Interviewer: The target is a regulatory protein from Gammaproteobacteria: MNPVEFAVNAVGGQTAAAKICGKSAVAVWKWVQNGRLPRTEYTGKTKYSKLLAEHSNGRFTEKWLLQAANPDKELV

The starting binder is a nanobody, numbered sequentially along its chain: QVQLVESGGGLVQVGGSLRLSCVVSGSDFFLGLMGWYRQAPGKRREMVADIFANNETNYAGSVKGRFTISRDNAKKTSYLQMNNVKPEDTGVYYCRLLDYYDYWGQGTQVTVSS

Predicted structure:
Amino acid sequence: MNPVEFAVNAVGGQTAAAKICGKSAVAVWKWVQNGRLPRTEYTGKTKYSKLLAEHSNGRFTEKWLLQAANPDKELV
Amino acid sequence: QVQLVESGGGLVQVGGSLRLSCVVSGSDFFLGLMGWYRQAPGKRREMVADIFANNETNYAGSVKGRFTISRDNAKKTSYLQMNNVKPEDTGVYYCRLLDYYDYWGQGTQVTVSS
């Protein structure tokens, strides 16, 4: 299970996450498949990680999700 | 880099108790979902317990009421308290941290004997 899949499940699934973020279910599905958030999260243009963390009842934090789902993950 | 080190495994009699510990060390990680899994010979690794950042917990049905997961974020440690152990609890117990990568410990053997 990747970190994006965990976060999406923690807020109630892909449809719920899509509603929270104001995005289509397909967009959320792509995030889950890739295990990454869009680069706009890291430039500050979008705040999906903040919205998801706020709706998770503290199951994870924004900082955790940004780090765990970073598209520039190192291969280790 | 991140390392997970289990301790506290060993031999325990049926009906007895054992406490497992998992210490997370290294740098550049956040404590998210932590968990314990186990693997008996010839079986797939199975979830035993998970604990979220807000201390919510989930347990496998086979261990509910007997095992308790907890965490101490200041010590970067998770614990699995195993009470009233049964022969079917025998196996290798692995701690897990879901973070930047999905991190696993090397495992600690628990053997329940009569």

Where do they meet?

Designer: At a target site combining helical residues, including F6, K63, W64, Q67 and A68, with loop residues N57 to F60, K73, E74 and V76. Every structure and binding effect here is computed, not measured.

Interviewer: Start with F30->I and R96->V. The binder's F30 packs on target K63, W64 and Q67, while R96 grazes target M1. How does binding change?

Designer: Predicted binding erodes, and no reliable pose emerges. Isoleucine may cover that patch less well than a flat ring, though either swap could be responsible.

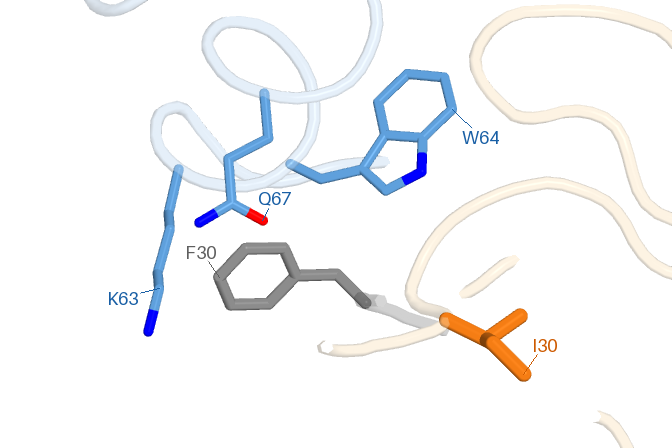
F30->I beside target K63, W64 and Q67, with the old side chain gray, the new one orange and target residues blue. The close-ups each come from a single predicted structure, whose polar contacts are dashed; the text follows the consensus of the predictions, so the two can differ.

Interviewer: Do F52->S and L98->A weaken or strengthen the grip? F52 rests on target F6 and R59. L98 rests on target P3, F6 and W64, and its backbone hydrogen-bonds to W64.

Designer: They weaken the modelled grip greatly, leaving the pose uncertain. Both remove hydrophobic bulk, probably uncovering target F6.

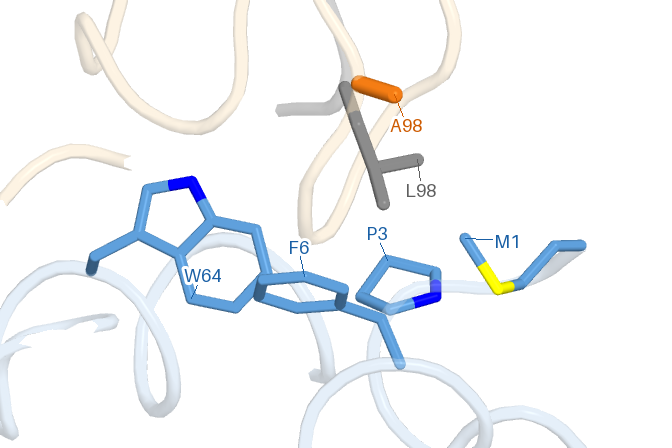
L98->A near target P3, F6 and W64, overlaid on the earlier pose.

Interviewer: Do F52->M and Y100->Q leave affinity intact? F52 covers target F6 and R59. Y100 packs on target Q67, A68 and K73, hydrogen-bonding to K73's backbone.

Designer: No, predicted affinity drops sharply, with no dependable pose. Flexible side chains may replace the rings' nonpolar surfaces poorly.

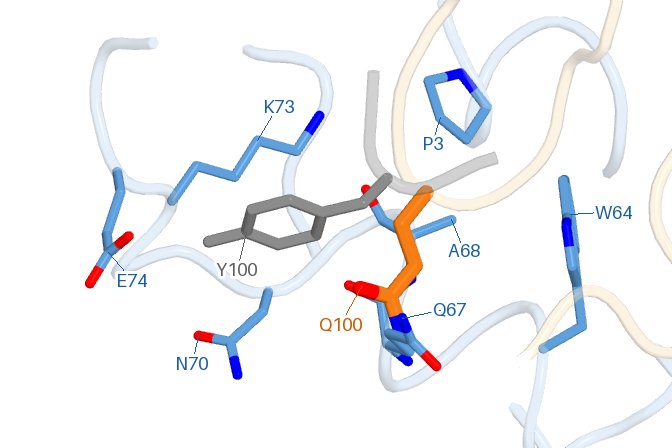
Y100->Q near target Q67, A68 and K73, overlaid on the earlier pose.

Interviewer: Do F30->Y, N58->E and D99->A damage the interface? F30 lies against target K63, W64 and Q67, the binder's N58 has no steady contact, and D99 hydrogen-bonds to target W64.

Designer: No, predicted binding benefits greatly, and this becomes the running best. Y30 keeps the packing and adds a backbone hydrogen bond to target Q67. E58 forms a salt bridge with target R59, A99 makes only light contacts, and Y100 now reaches target V76. Pairing opposite charges and removing an acid beside tryptophan could both help, but no swap is isolated.

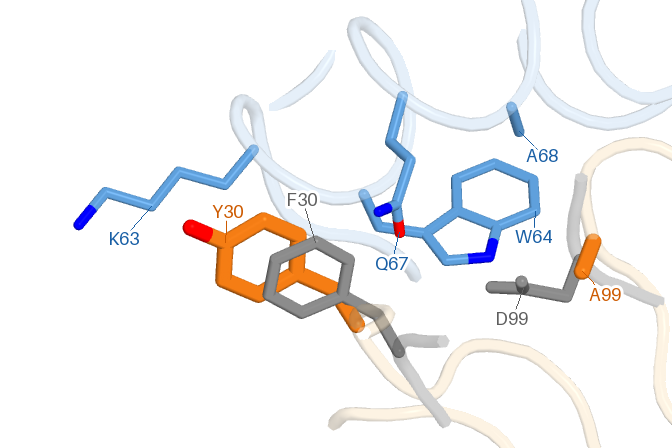
F30->Y and D99->A with target K63, W64, Q67 and A68.

Interviewer: From that running best, estimate the effect of Y30->A, R96->I and A99->V. Y30 holds target K63, W64 and Q67, R96 grazes target M1, and A99 brushes target P3, W64 and A68.

Designer: They likely impair binding severely, and the pose is unresolved. Alanine gives up the ring's packing, and valine may crowd position 99.

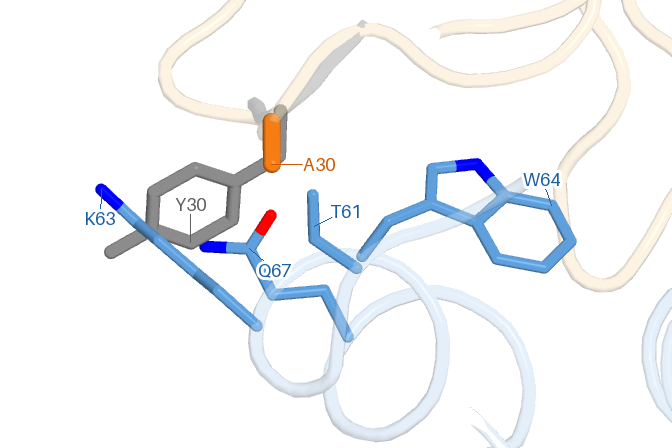
Y30->A beside target K63, W64 and Q67.

Interviewer: What do Y30->N, G32->N and L33->D do to affinity? Besides Y30's patch, G32 skims target W64 and L33 packs on target F6.

Designer: They reduce predicted affinity heavily, without a trustworthy pose. Aspartate against phenylalanine would bury a charge, which is one plausible cost.

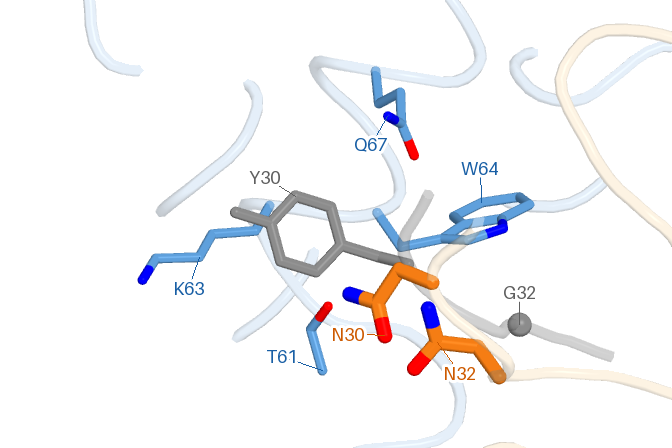
Y30->N and G32->N near target K63, W64 and Q67, overlaid on the earlier pose.

Interviewer: How do D28->T and F52->D change binding? D28 barely reaches target Q67, while F52 sits on target F6 and R59.

Designer: Modelled binding erodes badly, and no pose is convincing. An acid might pair with target R59, but it cannot replace a ring against F6.

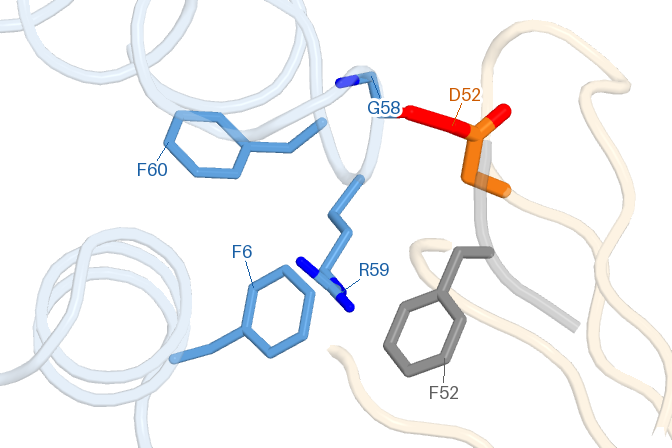
F52->D beside target F6, R59 and F60.

Interviewer: What happens to the grip with G32->P and R96->S? The old residues only graze target W64 and M1, respectively.

Designer: The predicted grip is much weaker and the pose uncertain. Such faint contacts don't explain that. Proline may forbid a backbone shape that glycine allows.

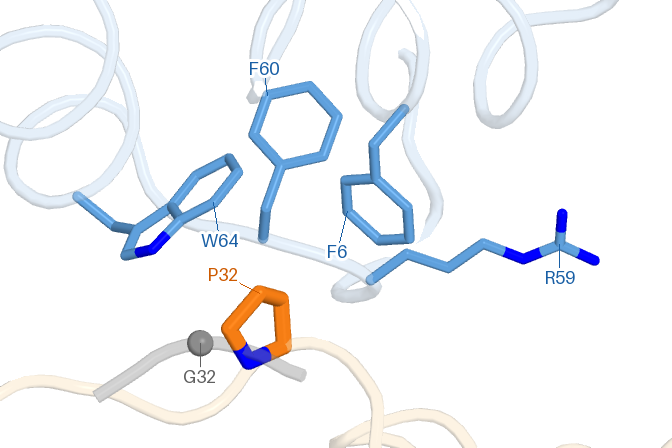
G32->P near target F6, F60 and W64.

Interviewer: Is affinity intact after F29->S and L31->I? F29 lightly touches target Q67, and L31 target W64.

Designer: No, computed affinity drops. Neither new residue makes steady contact, Y30 loses its backbone bond to target Q67, and Y100 leaves target V76. The old residues may help position CDR1, the first binding loop.

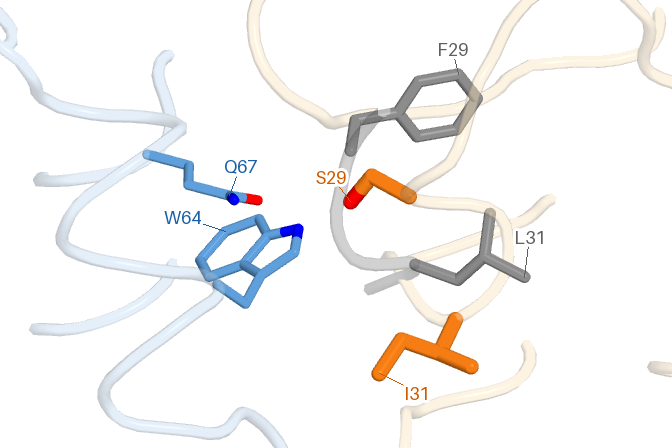
F29->S and L31->I with target W64 and Q67.

Interviewer: Do G32->M and L98->Y harm the interface? G32 skims target W64, while L98 packs on target F6 and W64 and bonds to W64 through its backbone.

Designer: Yes, binding likely suffers greatly, with no reliable pose. Both add bulk near target W64, where room may be scarce.

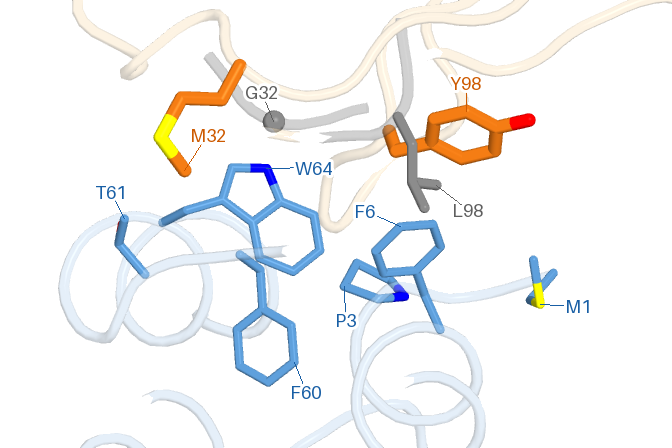
L98->Y and G32->M near target F6, F60 and W64.

Interviewer: What is your estimate for Y30->P, F52->S and Y101->F? Y30 covers target K63, W64 and Q67, F52 covers target F6 and R59, and Y101 just brushes target K73.

Designer: They likely impair binding severely, leaving no settled pose. Two packing rings disappear together, so this says little about Y101's hydroxyl.

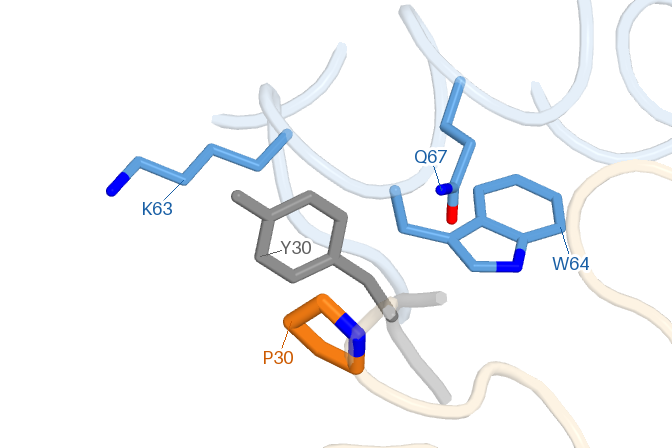
Y30->P beside target K63, W64 and Q67, overlaid on the earlier pose.

Interviewer: What do F29->N and G32->K do to affinity? The old residues touch target Q67 and W64, respectively, only lightly.

Designer: They cut predicted affinity steeply, and the pose is doubtful. Direct contacts offer little explanation, so disturbed loop shape is a possibility.

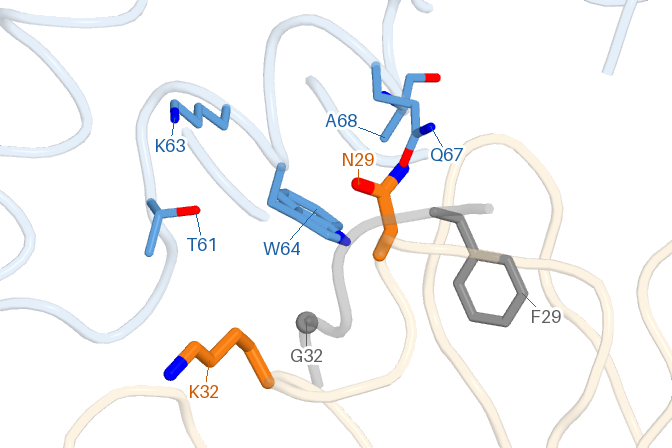
F29->N and G32->K near target K63, W64 and Q67, overlaid on the earlier pose.

Interviewer: How do L33->V and F52->Q alter binding? Both old residues pack on target F6, and F52 also on target R59.

Designer: Expected binding erodes sharply, with no credible pose. Valine is shorter and glutamine polar, so the hydrophobic cover over F6 probably thins.

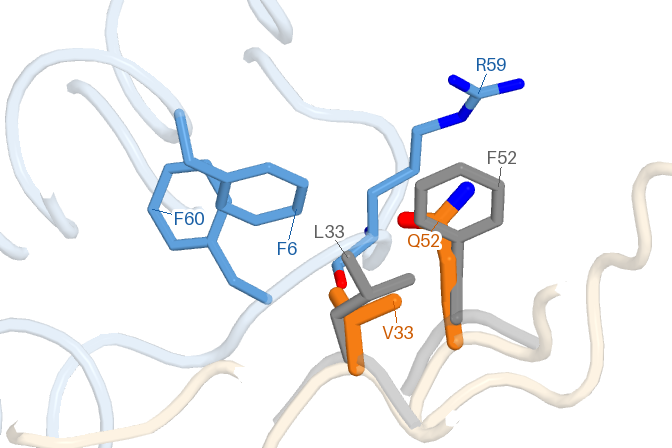
F52->Q and L33->V with target F6, R59 and F60, overlaid on the earlier pose.

Interviewer: Do Y30->T and N54->M loosen or tighten the grip? Y30 spans target K63, W64 and Q67. N54 packs on target G58 and R59 and hydrogen-bonds to the backbones of target N57 and G58.

Designer: They loosen the predicted grip. T30 hydrogen-bonds to target Q67 but packs only on W64. M54 keeps target G58 while losing N57 and R59, and A53 gains packing on target F60. The lost contacts apparently outweigh the new ones.

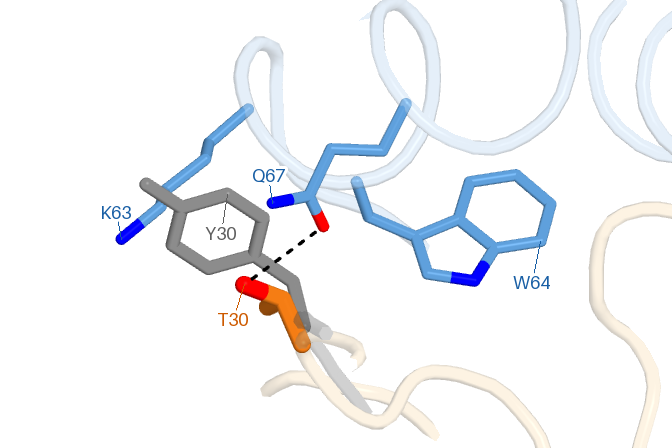
Y30->T beside target K63, W64 and Q67.

Interviewer: Does affinity survive Y30->F, G32->S and A99->P? Y30 has its usual patch, and G32 and A99 both skim target W64.

Designer: No, predicted affinity plunges, and no pose is secure. Phenylalanine packs well at position 30 in the starting design, so I suspect the other swaps, which both restrict the backbone.

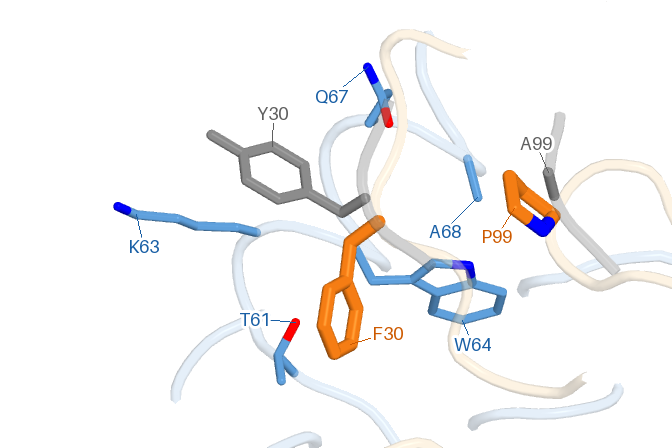
Y30->F and A99->P near target K63, W64, Q67 and A68, overlaid on the earlier pose.

Interviewer: Do G32->L and A53->V damage the interface? G32 grazes target W64, and A53 shares a backbone hydrogen bond with target R59.

Designer: Yes, modelled binding suffers heavily, without a dependable pose. Valine could form the same bond, but larger side chains may keep the backbones apart.

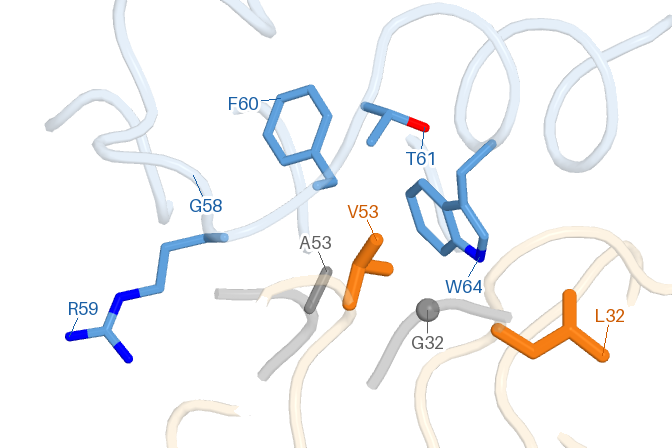
A53->V and G32->L near target R59, F60 and W64.

Interviewer: Estimate the effect of F29->Y, G32->M and Y100->W. F29 and G32 brush target Q67 and W64, respectively, and Y100 packs on target A68, K73 and V76.

Designer: They likely impair binding greatly, and the pose is unresolved. Tryptophan may be too large, but replacing G32 clouds that inference.

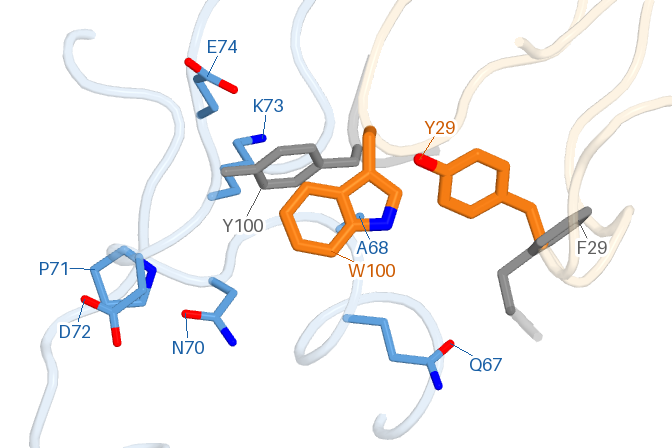
Y100->W and F29->Y near target Q67, A68 and K73.

Interviewer: What about affinity with G32->M, F52->Y and L98->F? G32 skims target W64, F52 packs on target F6 and R59, and L98 on target F6 and W64.

Designer: They reduce predicted affinity drastically, with no reliable pose. Even the conservative swaps add volume, possibly overfilling the space around F6 and W64.

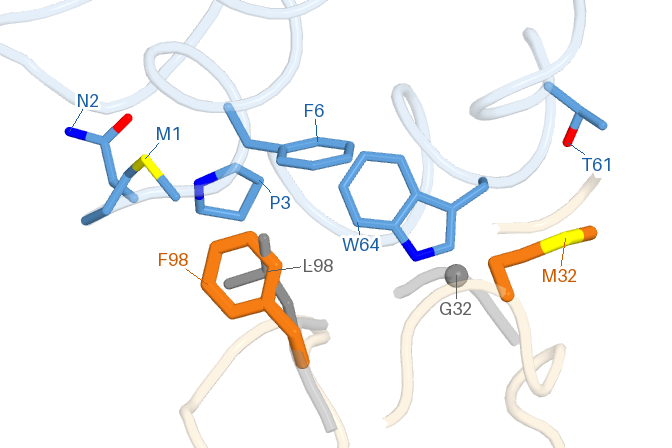
L98->F and G32->M near target P3, F6 and W64.

Interviewer: How do D28->V and Y100->L change binding? D28 barely reaches target Q67, and Y100 rests on target A68, K73 and V76.

Designer: They boost predicted binding greatly, making this the running best. V28 has no steady contact. L100 packs on target Q67 and K73, with a backbone hydrogen bond to K73. The backbone bond to target Q67 shifts from Y30 to F29, A99's backbone bonds to target W64, and Y101 packs on target K73. Compact leucine may let the loop settle closer, though V28 could contribute too.

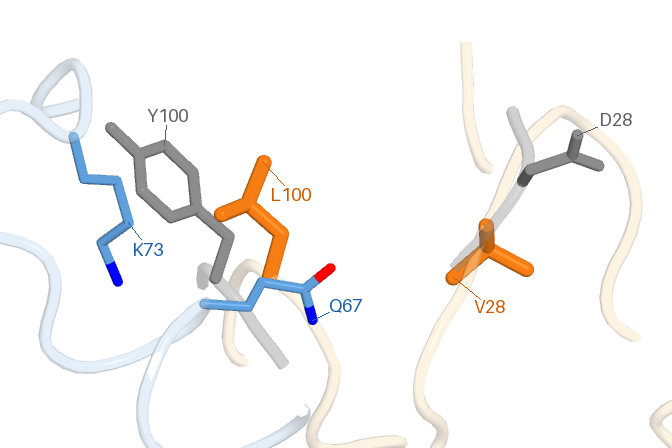
Y100->L and D28->V with target Q67 and K73, the old binder overlaid on the new pose.

Interviewer: Which design is best overall?

Designer: That variant, carrying D28->V, F30->Y, N58->E, D99->A and Y100->L. It has a confidently modelled interface and far better predicted binding than the start: QVQLVESGGGLVQVGGSLRLSCVVSGSVFYLGLMGWYRQAPGKRREMVADIFANNETEYAGSVKGRFTISRDNAKKTSYLQMNNVKPEDTGVYYCRLLALYDYWGQGTQVTVSS

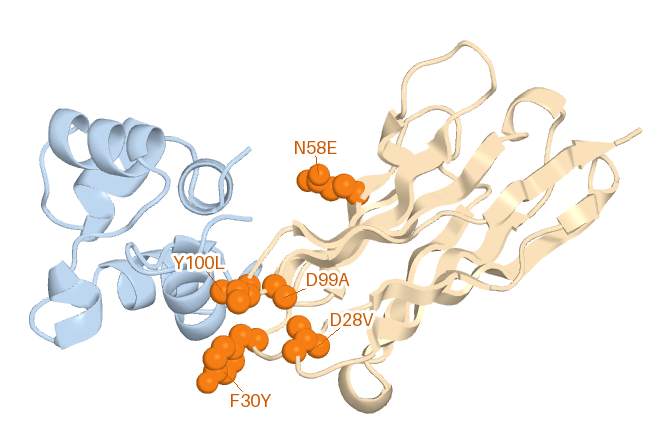
The final complex, with the target pale blue, the binder pale orange and side chains that differ from the start as orange spheres.

Interviewer: What does this target want from a binder?

Designer: The predictions favor fitted hydrophobic cover over target F6 and W64, from binder L33, F52 and L98, plus a ring at 30 spanning target K63, W64 and Q67. They favor acids at 56 and 58 pairing with target R59, beside a small A53 and a polar N54 that bond to the target's backbone. A small A99, an aliphatic L100 and an aromatic Y101 follow the surface from target W64 to V76.

They disfavor polar or resized side chains around target F6, and disturbing binder F29, L31, G32 or R96, however light their contacts. Every variant replacing G32 or F52 loses a reliable pose. Since all swaps come in groups, these preferences for individual positions remain inferences.